Interviewer: The target is chorismate mutase from Bacteroidales, with this sequence: MSTISCSSLDEVRSNIDRIDDGIIRLIAERGTFVSQASRFKKNEEGVRDNSRVEKVIHKVRAKAEAYGANPDMVEKIYREMIAGFIKMEMKEFLTTNDLSNPEILLKNLGKVHTTPLGADRICRNLKLAGIDAVDFCKQKIASGECKISRDGKNWYCETDSIVITVNANSYTIITAHRK

The starting minibinder is: SESREAMFARLKSIRERVARKKARGLAVLEAMASPSDEAGLNEVMALMKEITALNREYDEVMRRLQQ

Modelled complex:
Amino acid sequence: MSTISCSSLDEVRSNIDRIDDGIIRLIAERGTFVSQASRFKKNEEGVRDNSRVEKVIHKVRAKAEAYGANPDMVEKIYREMIAGFIKMEMKEFLTTNDLSNPEILLKNLGKVHTTPLGADRICRNLKLAGIDAVDFCKQKIASGECKISRDGKNWYCETDSIVITVNANSYTIITAHRK
Amino acid sequence: SESREAMFARLKSIRERVARKKARGLAVLEAMASPSDEAGLNEVMALMKEITALNREYDEVMRRLQQ
Repeated sequence: MSTISCSSLDEVRSNIDRIDDGIIRLIAERGTFVSQASRFKKNEEGVRDNSRVEKVIHKVRAKAEAYGANPDMVEKIYREMIAGFIKMEMKEFLTTNDLSNPEILLKNLGKVHTTPLGADRICRNLKLAGIDAVDFCKQKIASGECKISRDGKNWYCETDSIVITVNANSYTIITAHRK
Repeated sequence: SESREAMFARLKSIRERVARKKARGLAVLEAMASPSDEAGLNEVMALMKEITALNREYDEVMRRLQQ
């Protein structure tokens, strides 16, 4: 480890500010990878993994010793940082739009669409003449009598013996048919 | 077998229970004095496990509705 020899308190403070900038950048970067880890977890799996935390602590204590930093101090910093990331992950889990709030679809009806071939198929299936397939489906979905539910990637909208299936990510009408 | 009407009622019940558990979990997180509050973390973890179980039940009911 190299140390710059300073000639003033102002110079010392400038170097500390530079180091603090680096620490903050690295904490932010670490957070992005913690968030990415959720793609490889199912539900709450791995959010609070005490075995993994202890492995990280063991490693950072060893690195602190090798670099001439205080291992006890580094451990305390890392435990608080990891706990902060765990809290962040828990908040993300609890705020992620989930299963079946129909207001998500209803607020986004303007995004609902289909392909020209899809529109033709919907018109045939529902026997629509001179009526826009997408506008008809939006009107049915928006009715107060429509039962809207979600299964995985799709919204299922049931009313008047009609079932309308909408992809929850793209808002594409996949199908519409009579029961 | 369970009717479609009963299955929709069950789905609604699950949604309401999940929403309440999420609201409780967020309240616990907000009330924690530090990220290291073990009691708070344990409660939120238990709530998350309950939500996971409810999500699994929800998916199963939805799968049956598609048969």

Designer: The structures and binding effects discussed here, however plausible, are predictions and have not been measured.

Interviewer: The first round is F8W/Q66K. What happens?

Designer: It comes out ahead in the prediction and becomes the working design. In the binder's first helix, F8 rests against the target's K147, while the larger W8 also reaches I148, S149, Y156 and E158. In the second helix, K66 keeps the glutamine's contacts with the target's D151 and Y156 and adds a salt bridge to D151. Broader ring contact and complementary charge could both contribute.

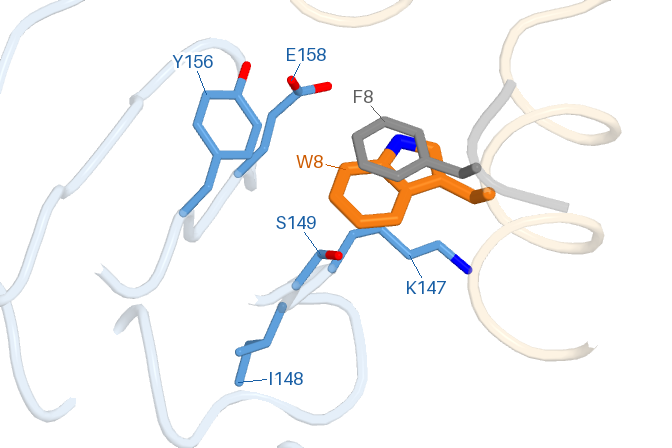
F8W beside the target's K147, I148, S149, Y156 and E158, with the old side chain gray, the new one orange and target residues blue. The close-ups each come from a single predicted structure, whose polar contacts are dashed; the text counts only contacts that most of the models share.

Interviewer: What about V28T/S34I?

Designer: The prediction hardly moves, so neither substitution is kept. Binder position 28, in the first helix, has no lasting target contact as valine or threonine. Position 34, in the connecting loop, only grazes the target's E80 either way.

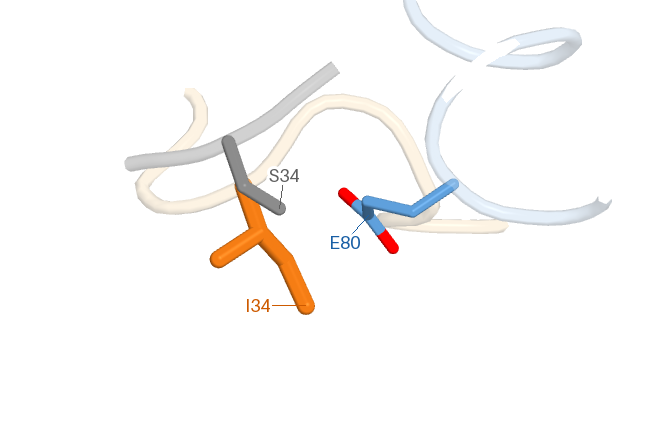
S34I shown with the target's E80.

Interviewer: How does P35R/T52R fare?

Designer: It comes out about level, and the working design stands. The binder's loop proline lies against the target's A83 and G84, whereas R35 just brushes K87. In the second helix, T52 touches the target's N43 and hydrogen-bonds to E44, while R52 leans on F93. The contacts don't explain why these losses cost so little.

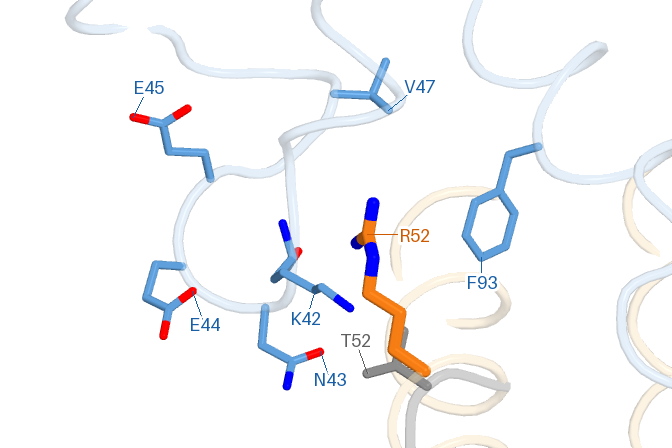
T52R among the target's K42, N43, E44, E45, V47 and F93.

Interviewer: And E50Q/N55K, both in the second helix?

Designer: This pair is expected to help, and it joins F8W/Q66K in the working design. The binder's N55 only skims the target's L99, but K55 forms a salt bridge with D98. The binder's K22 also gains another hydrogen bond to the target's T96. Pairing lysine with an acidic loop residue is the likeliest explanation. Position 50 has no regular target contact before or after, though removing its negative charge could also matter.

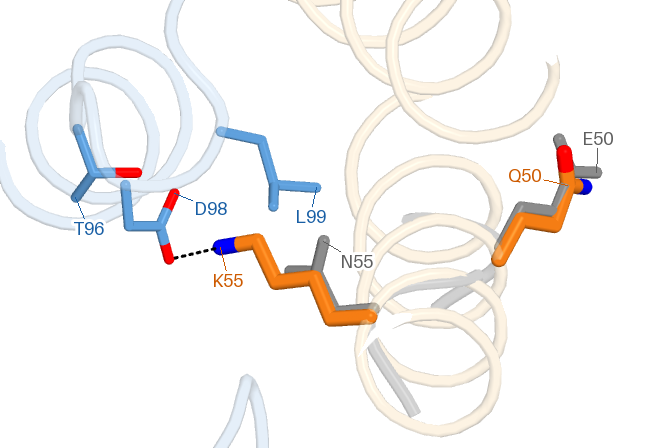
N55K and E50Q with the target's T96, D98 and L99.

Interviewer: What does R15L/V44L do?

Designer: It falls far behind in the prediction and is dropped. In the binder's first helix, R15 spans the target's L99 and P102, but the shorter leucine reaches only L99. Binder position 44, in the second helix, meets the target's M90 with either side chain. Nearby, the binder's L26 loses the target's K91, and L29 loses its backbone hydrogen bond to K87. Lost reach at 15 or extra bulk at 44 may shift the helices.

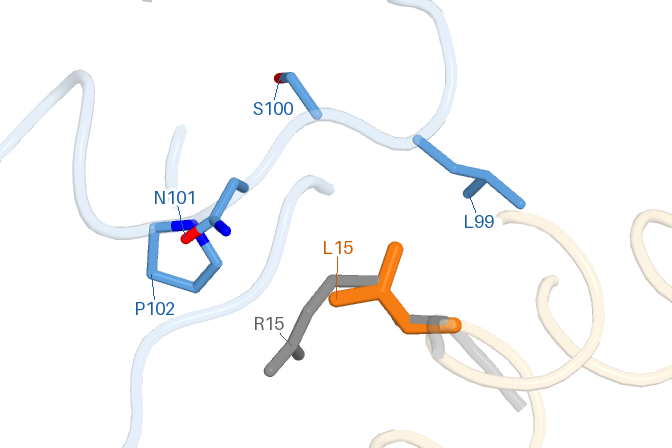
R15L next to the target's L99, S100, N101 and P102.

Interviewer: Take R4N/W8N, near the binder's N-terminus.

Designer: That is expected to hurt, so R4 and W8 stay. R4 forms a salt bridge with the target's E158, despite sitting near the like-charged K179, and W8 covers the strand surface around I148 and Y156. Neither asparagine holds any contact, probably because both are too short to reach those strands.

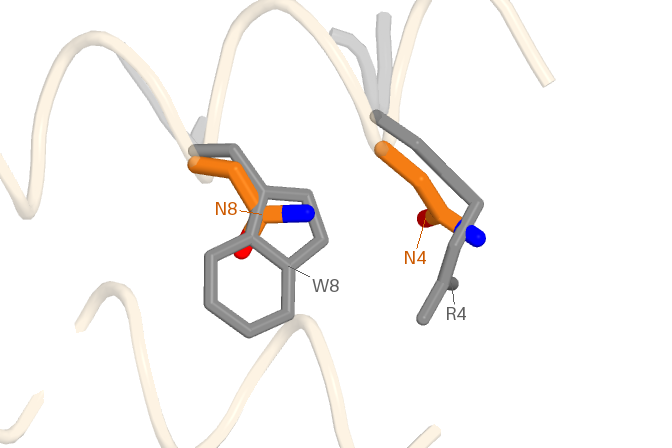
W8N and R4N, with the old binder laid onto the new pose and no target residue close enough to draw.

Interviewer: Where does N42K/R56Q land?

Designer: It is essentially a tie in the prediction, and neither is adopted. In the binder's second helix, N42 hydrogen-bonds to the target's R48, while K42 hardly meets it. The binder's Q56 gives up the arginine's faint contact with the target's N43. Both original contacts appear dispensable.

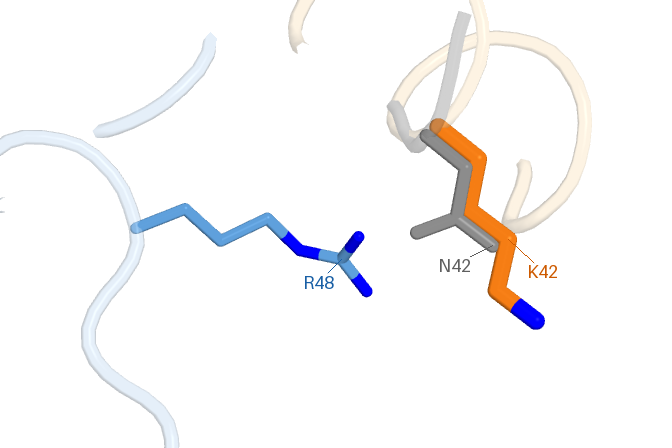
The binder's N42K beside the target's R48.

Interviewer: How about R4Q/V18I, in the first helix?

Designer: The pair is expected to hurt badly and is discarded. The binder's Q4 trades the salt bridge with the target's E158 for a hydrogen bond to K179. V18 sits against the target's L99, but I18 loses that contact despite being larger, and the binder's R15 loses it too. Since the earlier pair removing R4 costs less, I suspect a poor fit at 18 contributes, though neither substitution appears alone.

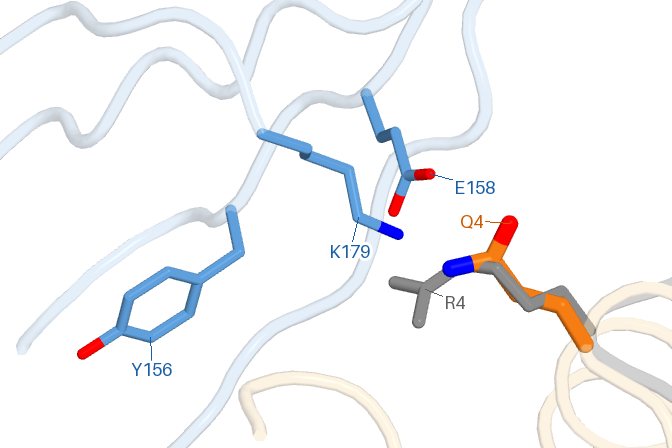
R4Q with the target's Y156, E158 and K179.

Interviewer: What comes of L11M/L65Y?

Designer: It comes out far behind in the prediction, and both leucines stay. The binder's L11, in the first helix, only grazes the target's S149, as L65 in the second does Y156. Neither replacement holds a contact. The binder's W8 also loses the target's Y156, and Y58 loses its hydrogen bond to S149. The leucines may position these neighbours, since their own contacts hardly explain such a drop.

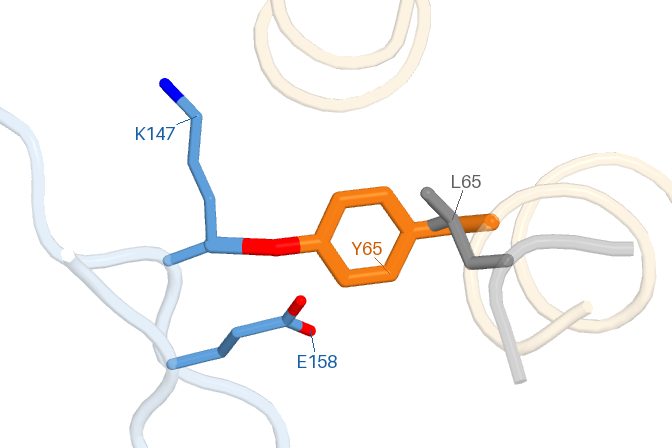
L65Y near the target's K147 and E158.

Interviewer: And with K22V/M48Y?

Designer: A large loss is predicted, so the working design is unchanged. In the binder's first helix, K22 hydrogen-bonds to the target's T96 and forms a salt bridge with D98. Valine touches L94 and D98 but can make neither polar interaction. In the second helix, the binder's M48 fits against the target's E44, M90 and F93. The stiffer tyrosine loses M90, and the binder's T52 comes away from the target's N43 and E44. Either substitution could be responsible.

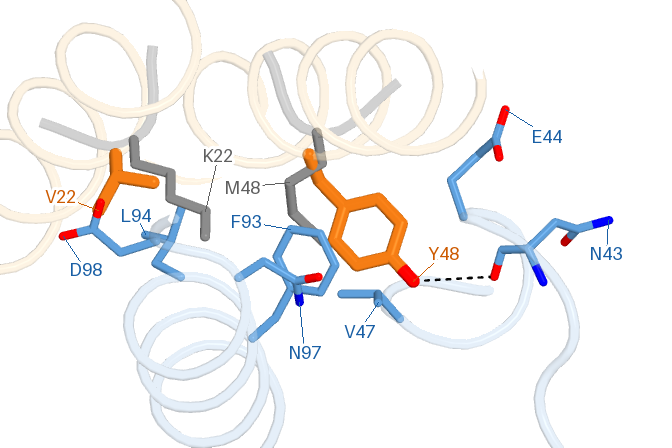
M48Y and K22V with the target's N43, E44, V47, F93, L94, N97 and D98.

Interviewer: What is the outcome for L26M/L29I?

Designer: They are expected to make little difference and aren't carried forward. In the binder's first helix, M26 lies along the target's K91, L94 and T95, just as leucine does. I29 keeps the contacts with the target's K87, M90 and K91, although the backbone hydrogen bond to K87 goes. This helical surface seems to accept hydrophobic side chains of similar size.

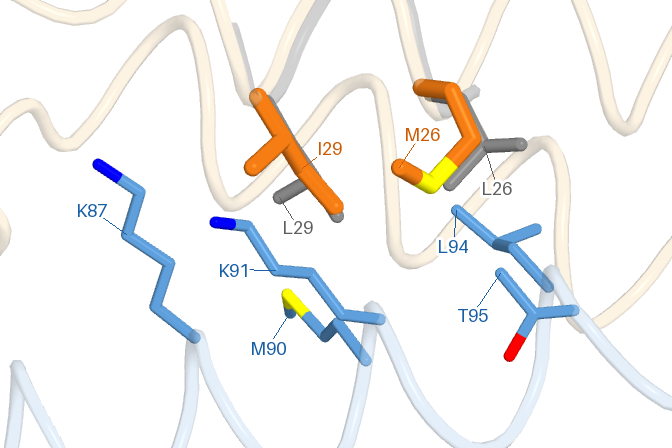
L29I and L26M against the target's K87, M90, K91, L94 and T95.

Interviewer: Suppose P35R is paired with Y58G.

Designer: That comes out behind in the prediction and is set aside. The binder's R35 again leaves the target's A83 and G84. In the second helix, Y58 rests on the target's L99 and R150 and hydrogen-bonds to S149 and the R150 backbone. Glycine offers none of this, and the binder's R15 and V18 lose L99 as well. Because P35R is tolerated alongside T52R, the missing tyrosine is the likelier cause.

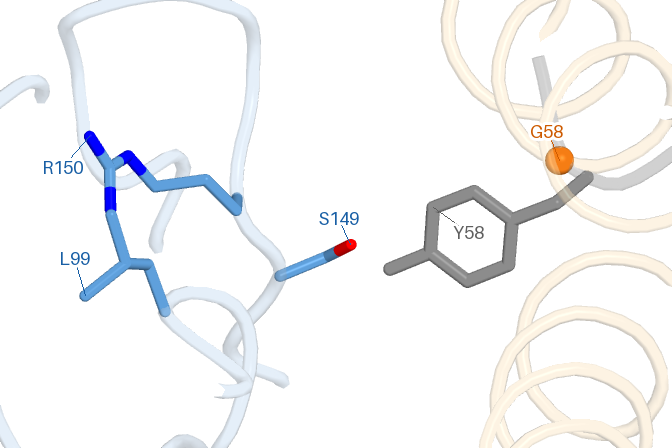
Y58G with the target's L99, S149 and R150.

Interviewer: What about K55H/K66R?

Designer: It is expected to hurt, so both binder lysines remain. H55 touches the target's D98 and L99, but histidine is shorter and mostly uncharged, and the salt bridge disappears. R66 keeps the bridge to the target's D151 and the contact with Y156, though it nestles less against D151. That points tentatively to the lost charge at 55.

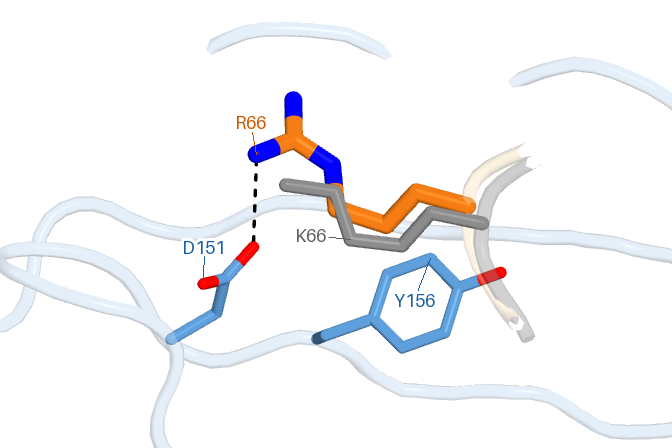
K66R beside the target's D151 and Y156.

Interviewer: How does I51K/Y58P turn out?

Designer: It finishes far behind in the prediction and is not kept. The binder's I51 lies against the target's F93, whereas K51 leaves that ring and hydrogen-bonds to the L94 backbone. Proline at 58, like glycine, loses all of the tyrosine's contacts, and it may also distort the second helix. That, or a charge placed at a hydrophobic patch, could explain the steeper drop than with P35R/Y58G.

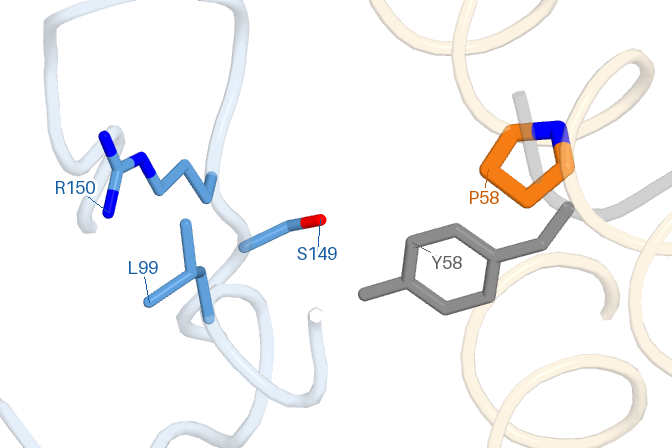
Y58P with the target's L99, S149 and R150.

Interviewer: And G25L/L26G, in the first helix?

Designer: This is expected to hurt substantially and is left out too. The binder's G25 only just meets the target's L94, and leucine there gains contact with F93 and L94. But G26 gives up the target's K91 and T95 and scarcely reaches L94. Across the binder, M45 and M48 lose the target's E44. Bulk at 25 may displace the helices, while the tolerated L26M suggests that position 26 needs a sizeable side chain.

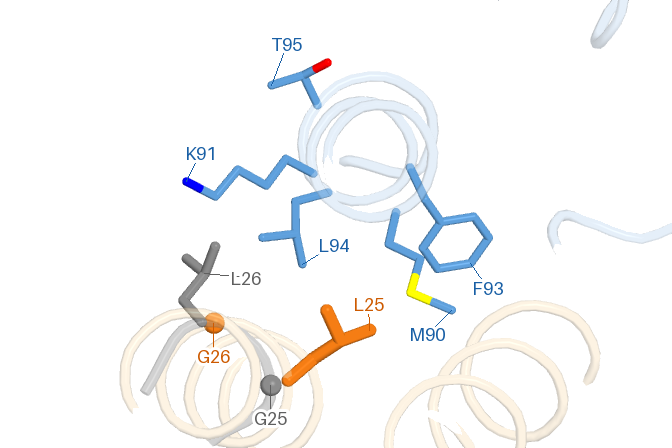
L26G and G25L with the target's M90, K91, F93, L94 and T95.

Interviewer: Which design is best overall?

Designer: The one carrying F8W/E50Q/N55K/Q66K. It comes out far ahead of the start in the prediction, with a confidently modelled interface. Its sequence is: SESREAMWARLKSIRERVARKKARGLAVLEAMASPSDEAGLNEVMALMKQITALKREYDEVMRRLKQ

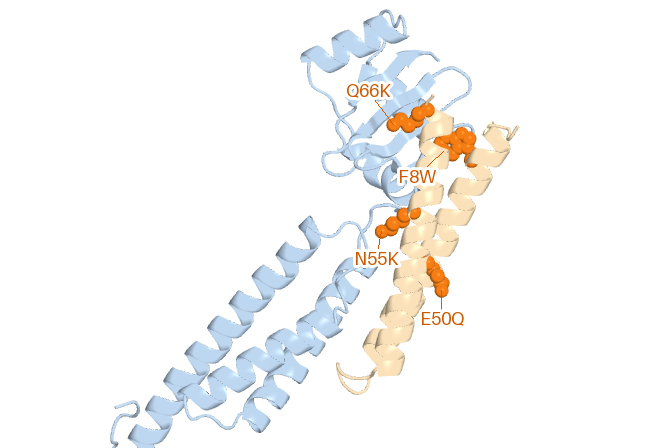
The whole final complex, with the target pale blue, the binder pale orange and side chains that differ from the start as orange spheres.

Interviewer: What does this target want from a binder?

Designer: Substitutions come in pairs here, so individual roles are inferred. The predictions favor hydrophobic side chains at binder positions 26, 29, 48 and 51, against the target's helical surface around M90, F93 and L94. On the target's strands, they favor a broad aromatic at binder position 8 and a hydrogen-bonding tyrosine at 58. Positive side chains suit the target's acidic residues: binder K22 and K55 for D98, K66 for D151, and R4 for E158. The binder's long R15 and compact V18 cover the target's L99.

The predictions disfavor shortening or neutralizing those side chains, putting glycine at binder position 26 or 58, or placing proline at 58. Extra bulk at 18, 25, 44, 48 or 65 also accompanies large predicted losses, as does replacing L11, so even residues with little target contact deserve care. Binder positions 28, 34, 35, 42, 52 and 56 appear tolerant of the substitutions tried, without a predicted gain.